Reading a nanobody interface on a Rhizobium DUF6894 protein

The starting design is a nanobody that sits with its CDR2 and CDR3 loops against a DUF6894 domain-containing protein from an unclassified Rhizobium.

Target sequence: MHGASMPLFFFNLRRQERHEIDHEGIAFDTLEDAREDAVNSLREIVADELRAGRSVDLTAIEIADNRGEIVAVVTIEEAVLKPLSEGAA

Starting nanobody: QVQLQESGGGLVQAGGSLRLSCAASERTISDYHMGWFRQGPGKEREFAAAISWSGVITYYADSVKGRFTISRDNDKNTVYLQMNSLKPDDTAVYYCAARDYISAYRLKRPSGALYWGQGTQVTVSS

Folding the sequences together gives this model.
Amino acid sequence: MHGASMPLFFFNLRRQERHEIDHEGIAFDTLEDAREDAVNSLREIVADELRAGRSVDLTAIEIADNRGEIVAVVTIEEAVLKPLSEGAA
Amino acid sequence: QVQLQESGGGLVQAGGSLRLSCAASERTISDYHMGWFRQGPGKEREFAAAISWSGVITYYADSVKGRFTISRDNDKNTVYLQMNSLKPDDTAVYYCAARDYISAYRLKRPSGALYWGQGTQVTVSS
């Protein structure tokens, strides 16, 4: 892996009524690193939309590999809702 | 493609202030997350600050938190870095960076930037 090409991951945004397909991709050493980036990106998008006063329709980020296979899904439930319920805020 | 040009660098005494500007052209920055990176002598390029497309979400490296402020003015197509309480360790070439899709969080790493400026030198003397 070091010195060789790192695998590309594609982050598609799943919204209530549409998908946004990532045509660019981004390289990470591991799926775990990609997943961490997706969790933080999802949280940022939600916070940004909430602050802007918009209804949040983002439901998940799907992580695909270079063959188009979905290798992980980060949901709003796991990244945002579960932490909120655990805080009982 | 968006093109970025930094300005405002120079020589400043420790404890002083500078404001860097990053003027964008060819595209408006209104859909872009923006950031600043820096590269000190003999060091790797490192993250300094980032701001989301709306301006609402910002990130700072621990080393600059409380001293640097990133801001944007979409009407002027420009991003700023206000640097206060400068230290000799802040001496570096400062680079403006941008990306669209999907987050400013990605600009915490150089590999997350899609577009770079040419850089502007900041030198802080004691």

Residues are numbered sequentially along each chain, without an antibody numbering scheme. All structures and outcomes here are computational predictions, and real binding may differ.

In CDR2, S52, W53 and S54 hydrogen-bond to the target's D48, and Y59 to its E44, both helical residues. CDR3 meets the target's helical stretch from D37 to E44, its strand residues F11 and L13, and a loop carrying D22, E24 and I26. The surface is largely acidic, with a nonpolar patch at F11 and L13. Each design below alters the current lead, the best nanobody so far, and is compared with it.

The first design makes the change L114->Y in CDR3, and it ranks worse. Leucine rests against the target's E24, and so does tyrosine. The larger ring finds no new partner, though the contacts do not show why it is a disadvantage.

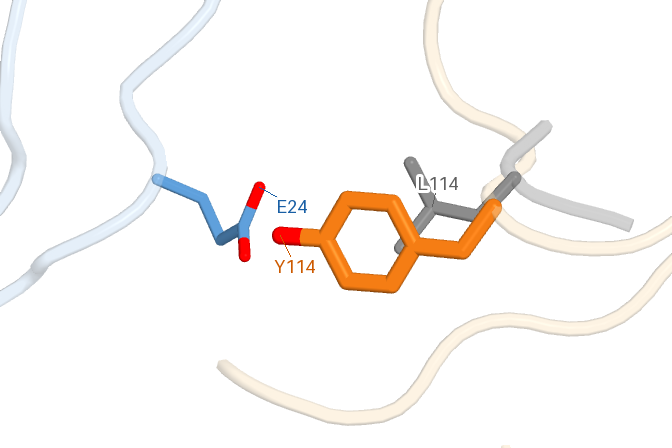
L114->Y beside the target's E24, with the old side chain gray, the new one orange and target residues blue, as in every close-up. These views use one predicted model apiece and draw its polar contacts as dashes; the description keeps to bonds found in a majority of the models.

With I102->L in CDR3, the prediction is about the same. Both side chains lie against the target's F11, L13 and S41. They are equal in size and similarly nonpolar, so this patch seems to accept either branching pattern. The lead keeps isoleucine.

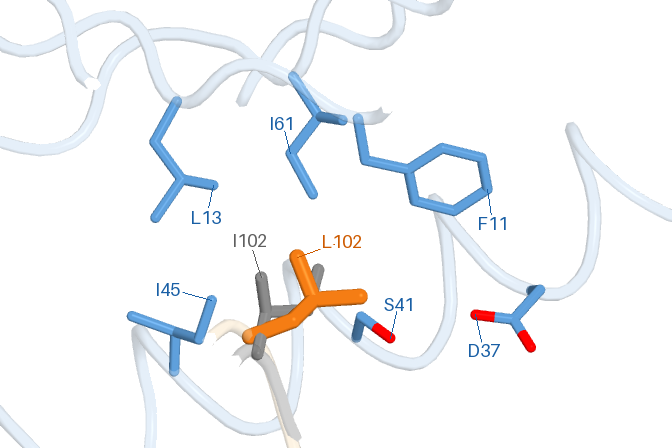
I102->L among target residues including F11, L13 and S41.

A104->L, also in CDR3, is expected to hurt greatly. Alanine hydrogen-bonds through its backbone to the target's E44. Leucine keeps that bond and adds side-chain contact with E44, but the nanobody shifts. Its W53 gains contact with the target's D48 and A52, while its Y101 and I102 lose their hold on the target's F11. The extra bulk probably pushes CDR3 out of place.

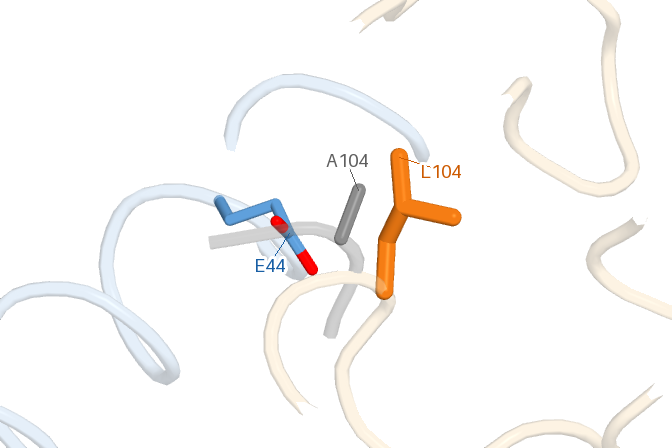
A104->L next to the target's E44.

The change I102->V comes out behind in the prediction. Isoleucine reaches the target's F11, L13 and S41, whereas valine, one carbon smaller, reaches only L13. It appears too short to cover the patch.

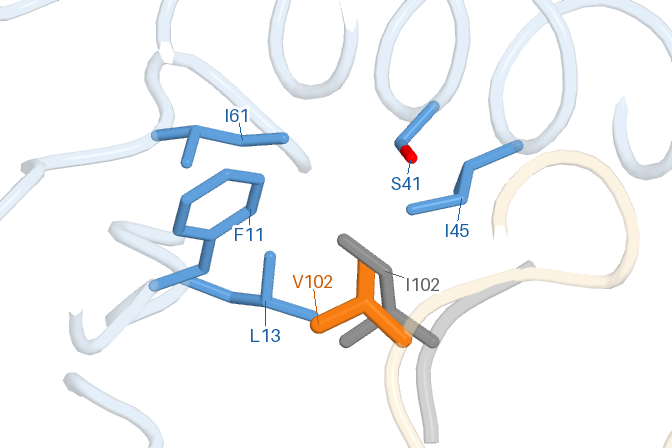
I102->V with the target's F11, L13, S41, I45 and I61.

In CDR1, H33->L ranks far worse. Histidine only grazes the target's E44, yet with leucine the model cannot place the nanobody reliably. So slight a contact does not explain the result. Histidine may support the neighbouring binding loops.

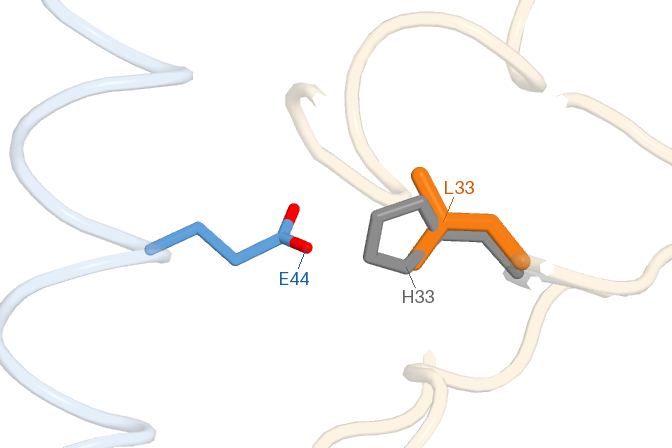
H33->L near the target's E44, with the variant overlaid on the earlier design's pose.

For I57->T in CDR2, the predicted effect is neutral. Isoleucine leans on the target's E44 and D48. Threonine stays against E44 and hydrogen-bonds to D48, which the nanobody's W53 and S54 now also lie against. Polar contact seems to replace nonpolar contact at even value, and the change is not kept.

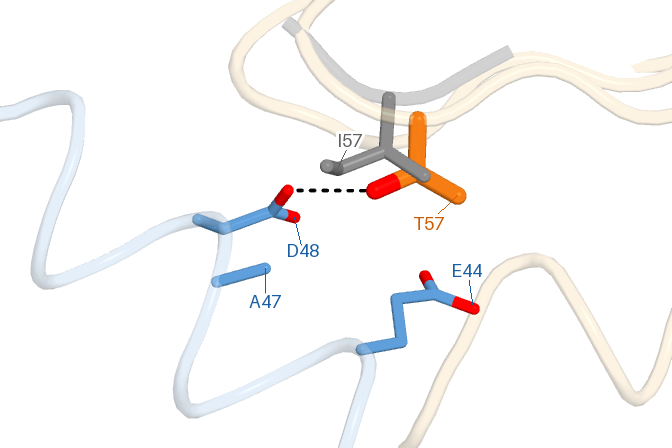
I57->T with the target's E44, A47 and D48.

The design with R106->Y in CDR3 is predicted to bind much worse. Arginine lies along the target's F11 and I26 and forms a salt bridge with its D37. Tyrosine still touches all of these and hydrogen-bonds to the target's D37 and S41, while the nanobody's I102 loses S41. Neutral hydrogen bonds are probably a poor substitute for a positive charge on this acidic surface.

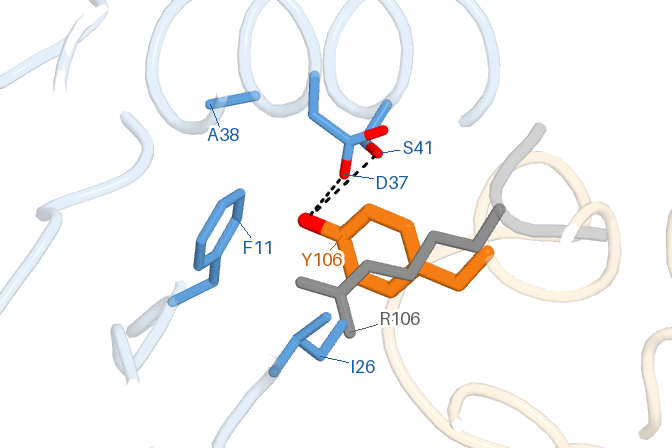
R106->Y among target residues including F11, I26, D37 and S41.

The next design combines I57->V with I102->L, and it comes out ahead in the prediction. Valine keeps the target's E44 but gives up D48, and leucine covers the same patch as isoleucine. The nanobody's S52 now nestles against E44, and its W53 against the target's D48 and A52, although its R106 loses the target's F11 and D37. CDR2 may be seating more closely. Leucine alone makes no difference and valine is untested alone, so the gain could come from valine or from the pairing. Both enter the current lead.

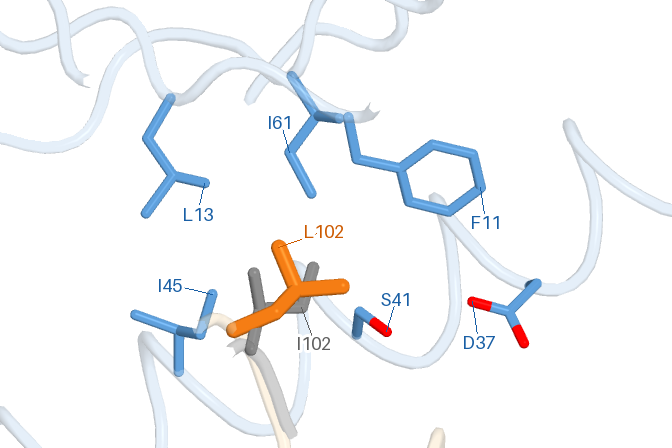
I102->L, one of this design's two changes, with target residues including F11, L13 and S41.

S111->D in CDR3 is expected to help. Serine lies at the edge of the target's E24 and I26, while aspartate settles against I26. The nanobody's R109 gains a hydrogen bond to the backbone of the target's A27, and its R106 trades salt bridges with the target's D22 and E24 for one with D37. Its L102 loses the target's L13. An acid is a surprising fit for an acidic surface, and it may act by organizing the nearby arginines. The change is carried forward.

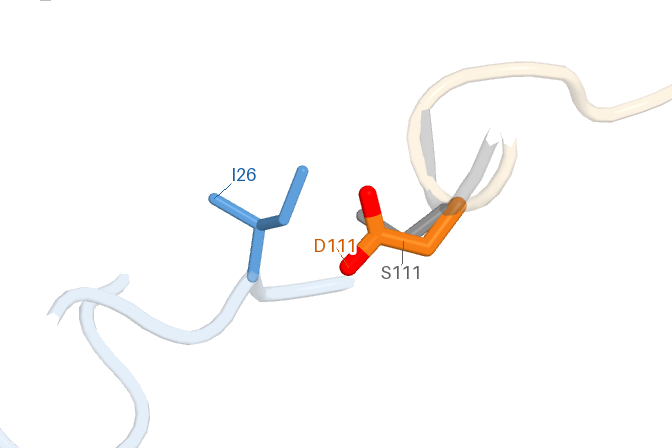
S111->D beside the target's I26.

Y101->R in CDR3 ranks about level with the current lead. Tyrosine hydrogen-bonds to the target's backbone at F11 and E20 and rests on its L13 and D22. Arginine exchanges all that for a salt bridge with the target's E24. Charge attraction plausibly offsets the lost fit, and tyrosine stays.

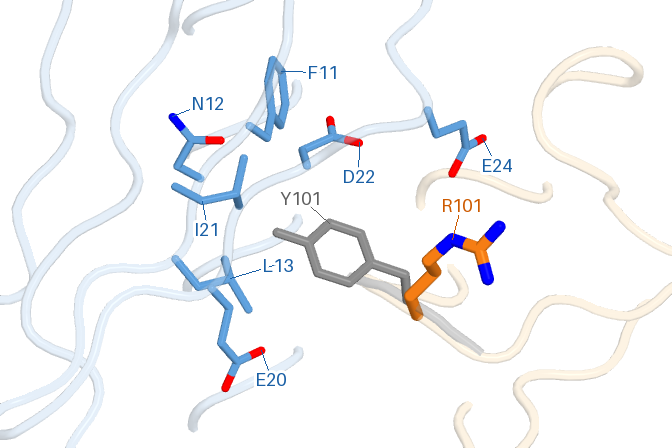
Y101->R among target residues including F11, L13, E20, D22 and E24.

For S52->G in CDR2, the predicted effect is negative. Serine touches the target's E44 and hydrogen-bonds to its D48, while glycine hardly reaches E44 and has no hydroxyl to offer. The nanobody's W53 also loses close contact with the target's D48 and A52, and its S54 with the target's R51. This small side chain seems to steady the whole loop.

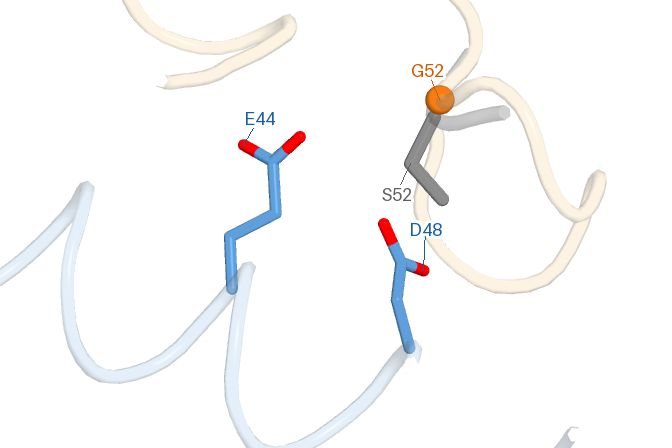
S52->G with the target's E44 and D48.

Together, R99->T and R106->D in CDR3 rank far worse. In the lead, these arginines form salt bridges with the target's E24 and D37 respectively. The variant has no dependable docked position. Removing two positive charges and adding a negative one probably creates repulsion, but the blame cannot be divided between the changes.

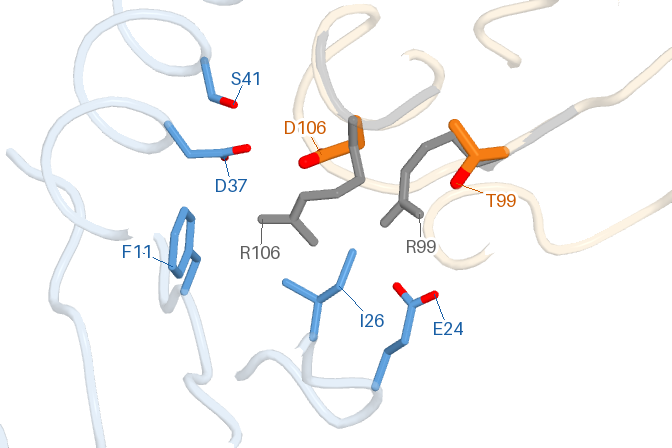
R99->T and R106->D near target residues including E24 and D37, with the variant overlaid on the earlier design's pose.

G55->N in CDR2 leaves the prediction essentially unchanged. Both residues only skim the target's D48, so the added amide appears to have little to do. The lead retains glycine.

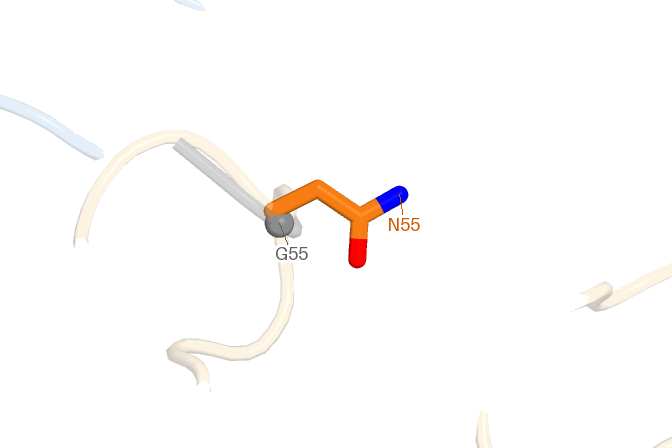
G55->N, with no target residue near enough to be drawn.

With Y105->N in CDR3, the nanobody is predicted to bind better. Tyrosine lies against the target's D37 and N40 and hydrogen-bonds to N40. Asparagine instead hydrogen-bonds to the target's S41 and to both the side chain and backbone of D37, while the backbone bond to the target's E44 survives. A compact amide seems to suit this polar helix face. The nanobody's L102 also regains the target's L13, and its R106 switches from the target's D37 to D22. This becomes the current lead.

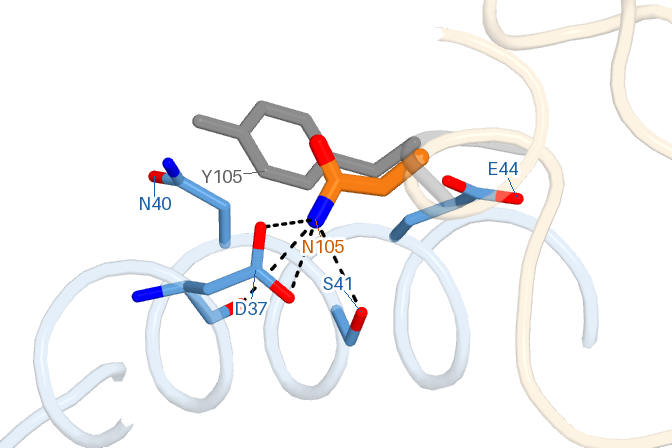
Y105->N with the target's D37, N40, S41 and E44.

The pair Y59->R in CDR2 and G112->M in CDR3 comes out far behind in the prediction. Tyrosine touches and hydrogen-bonds to the target's E44, whereas arginine forms a salt bridge there and bonds to the backbone of the target's N40. Methionine presses on the target's E24 and I26, where glycine only brushed I26. However, the nanobody's W53, Y101 and N105 lose hydrogen bonds to the target's D48, E20 and S41 respectively. The new contacts may come at the expense of the existing fit, and neither change can be singled out.

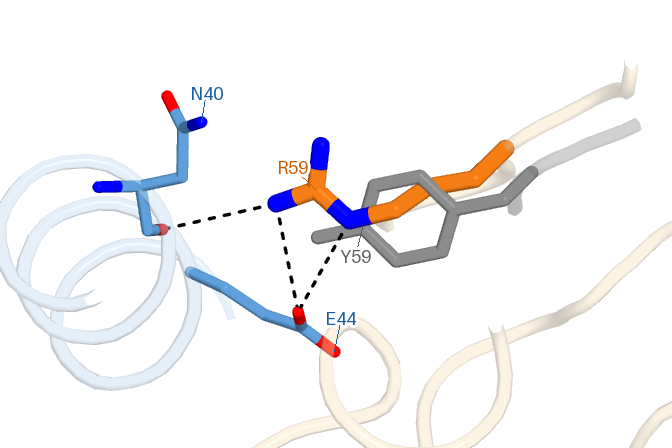
Y59->R, one of this design's two changes, with the target's N40 and E44.

L102->Y is expected to hurt. Tyrosine keeps leucine's contacts with the target's F11, L13 and S41 and extends to its I45. Next door, the nanobody's Y101 loses its bonds to the target's backbone at F11 and E20, and its contact with D22. With valine apparently too small, tyrosine looks too large.

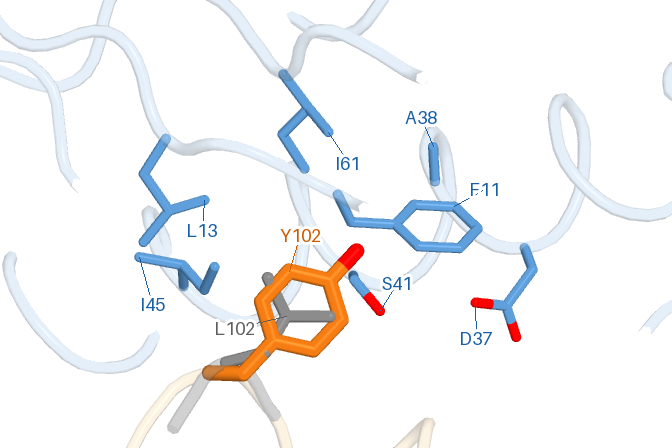
L102->Y among target residues including F11, L13, S41 and I45.

For S103->F in CDR3, the predicted effect is strongly negative. Serine hydrogen-bonds to the target's S41. Phenylalanine gives up that bond and spreads over the target's F11, L13, S41 and I45, while the nanobody's Y101 loses F11 and L13 and its S52 loses the target's E44. The ring matches the patch chemically, but probably crowds the residues already there.

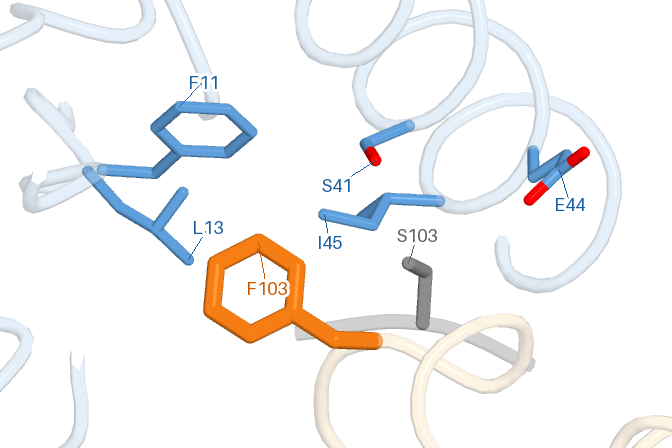
S103->F with the target's F11, L13, S41, E44 and I45.

A104->D ranks far worse. Alanine's backbone bonds to the target's E44, but with aspartate the model finds no convincing arrangement of the complex. Repulsion from E44 is a likely factor. Since uncharged leucine also fares badly here, limited space may matter too.

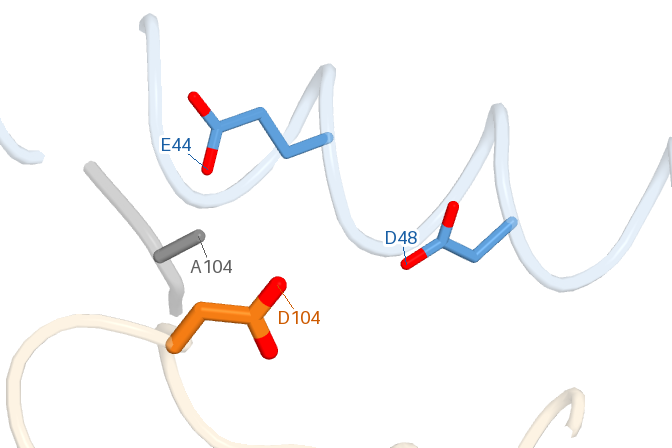
A104->D near the target's E44 and D48.

The best design overall carries I57->V, I102->L, Y105->N and S111->D. It ranks far better than the start, and its interface is predicted with confidence.

Final nanobody: QVQLQESGGGLVQAGGSLRLSCAASERTISDYHMGWFRQGPGKEREFAAAISWSGVVTYYADSVKGRFTISRDNDKNTVYLQMNSLKPDDTAVYYCAARDYLSANRLKRPDGALYWGQGTQVTVSS

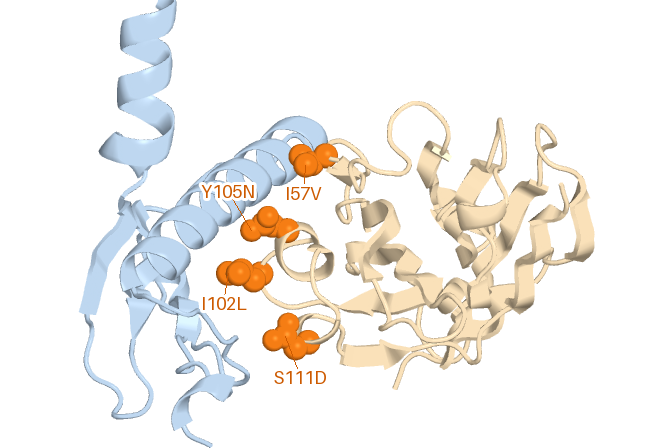
The whole final complex, with the target pale blue, the nanobody pale orange and the side chains that differ from the start as orange spheres.

Against this target, the predictions favor small, well-fitted residues along the helix. On the nanobody, that means S52 beside W53 and S54 at the target's D48, and V57 and Y59 at its E44. In CDR3 it means serine at 103, alanine at 104 and a compact amide at 105, facing the target's D37, S41 and E44. Nanobody position 102 needs a medium aliphatic side chain, leucine or isoleucine, for the target's F11 and L13. Beside it, tyrosine at 101 bonds to the target's backbone, though arginine does about as well.

The predictions also favor keeping the nanobody's R99 and R106 near the target's acidic residues, although the partners of R106 vary. They favor aspartate at 111 and leucine over tyrosine at 114, both by the target's loop, and retaining H33 in CDR1. What they disfavor is bulk at nanobody positions 103 and 104, an acid at 104, valine or tyrosine at 102, stripping the side chain from S52, and added contacts that cost the hydrogen bonds already in place.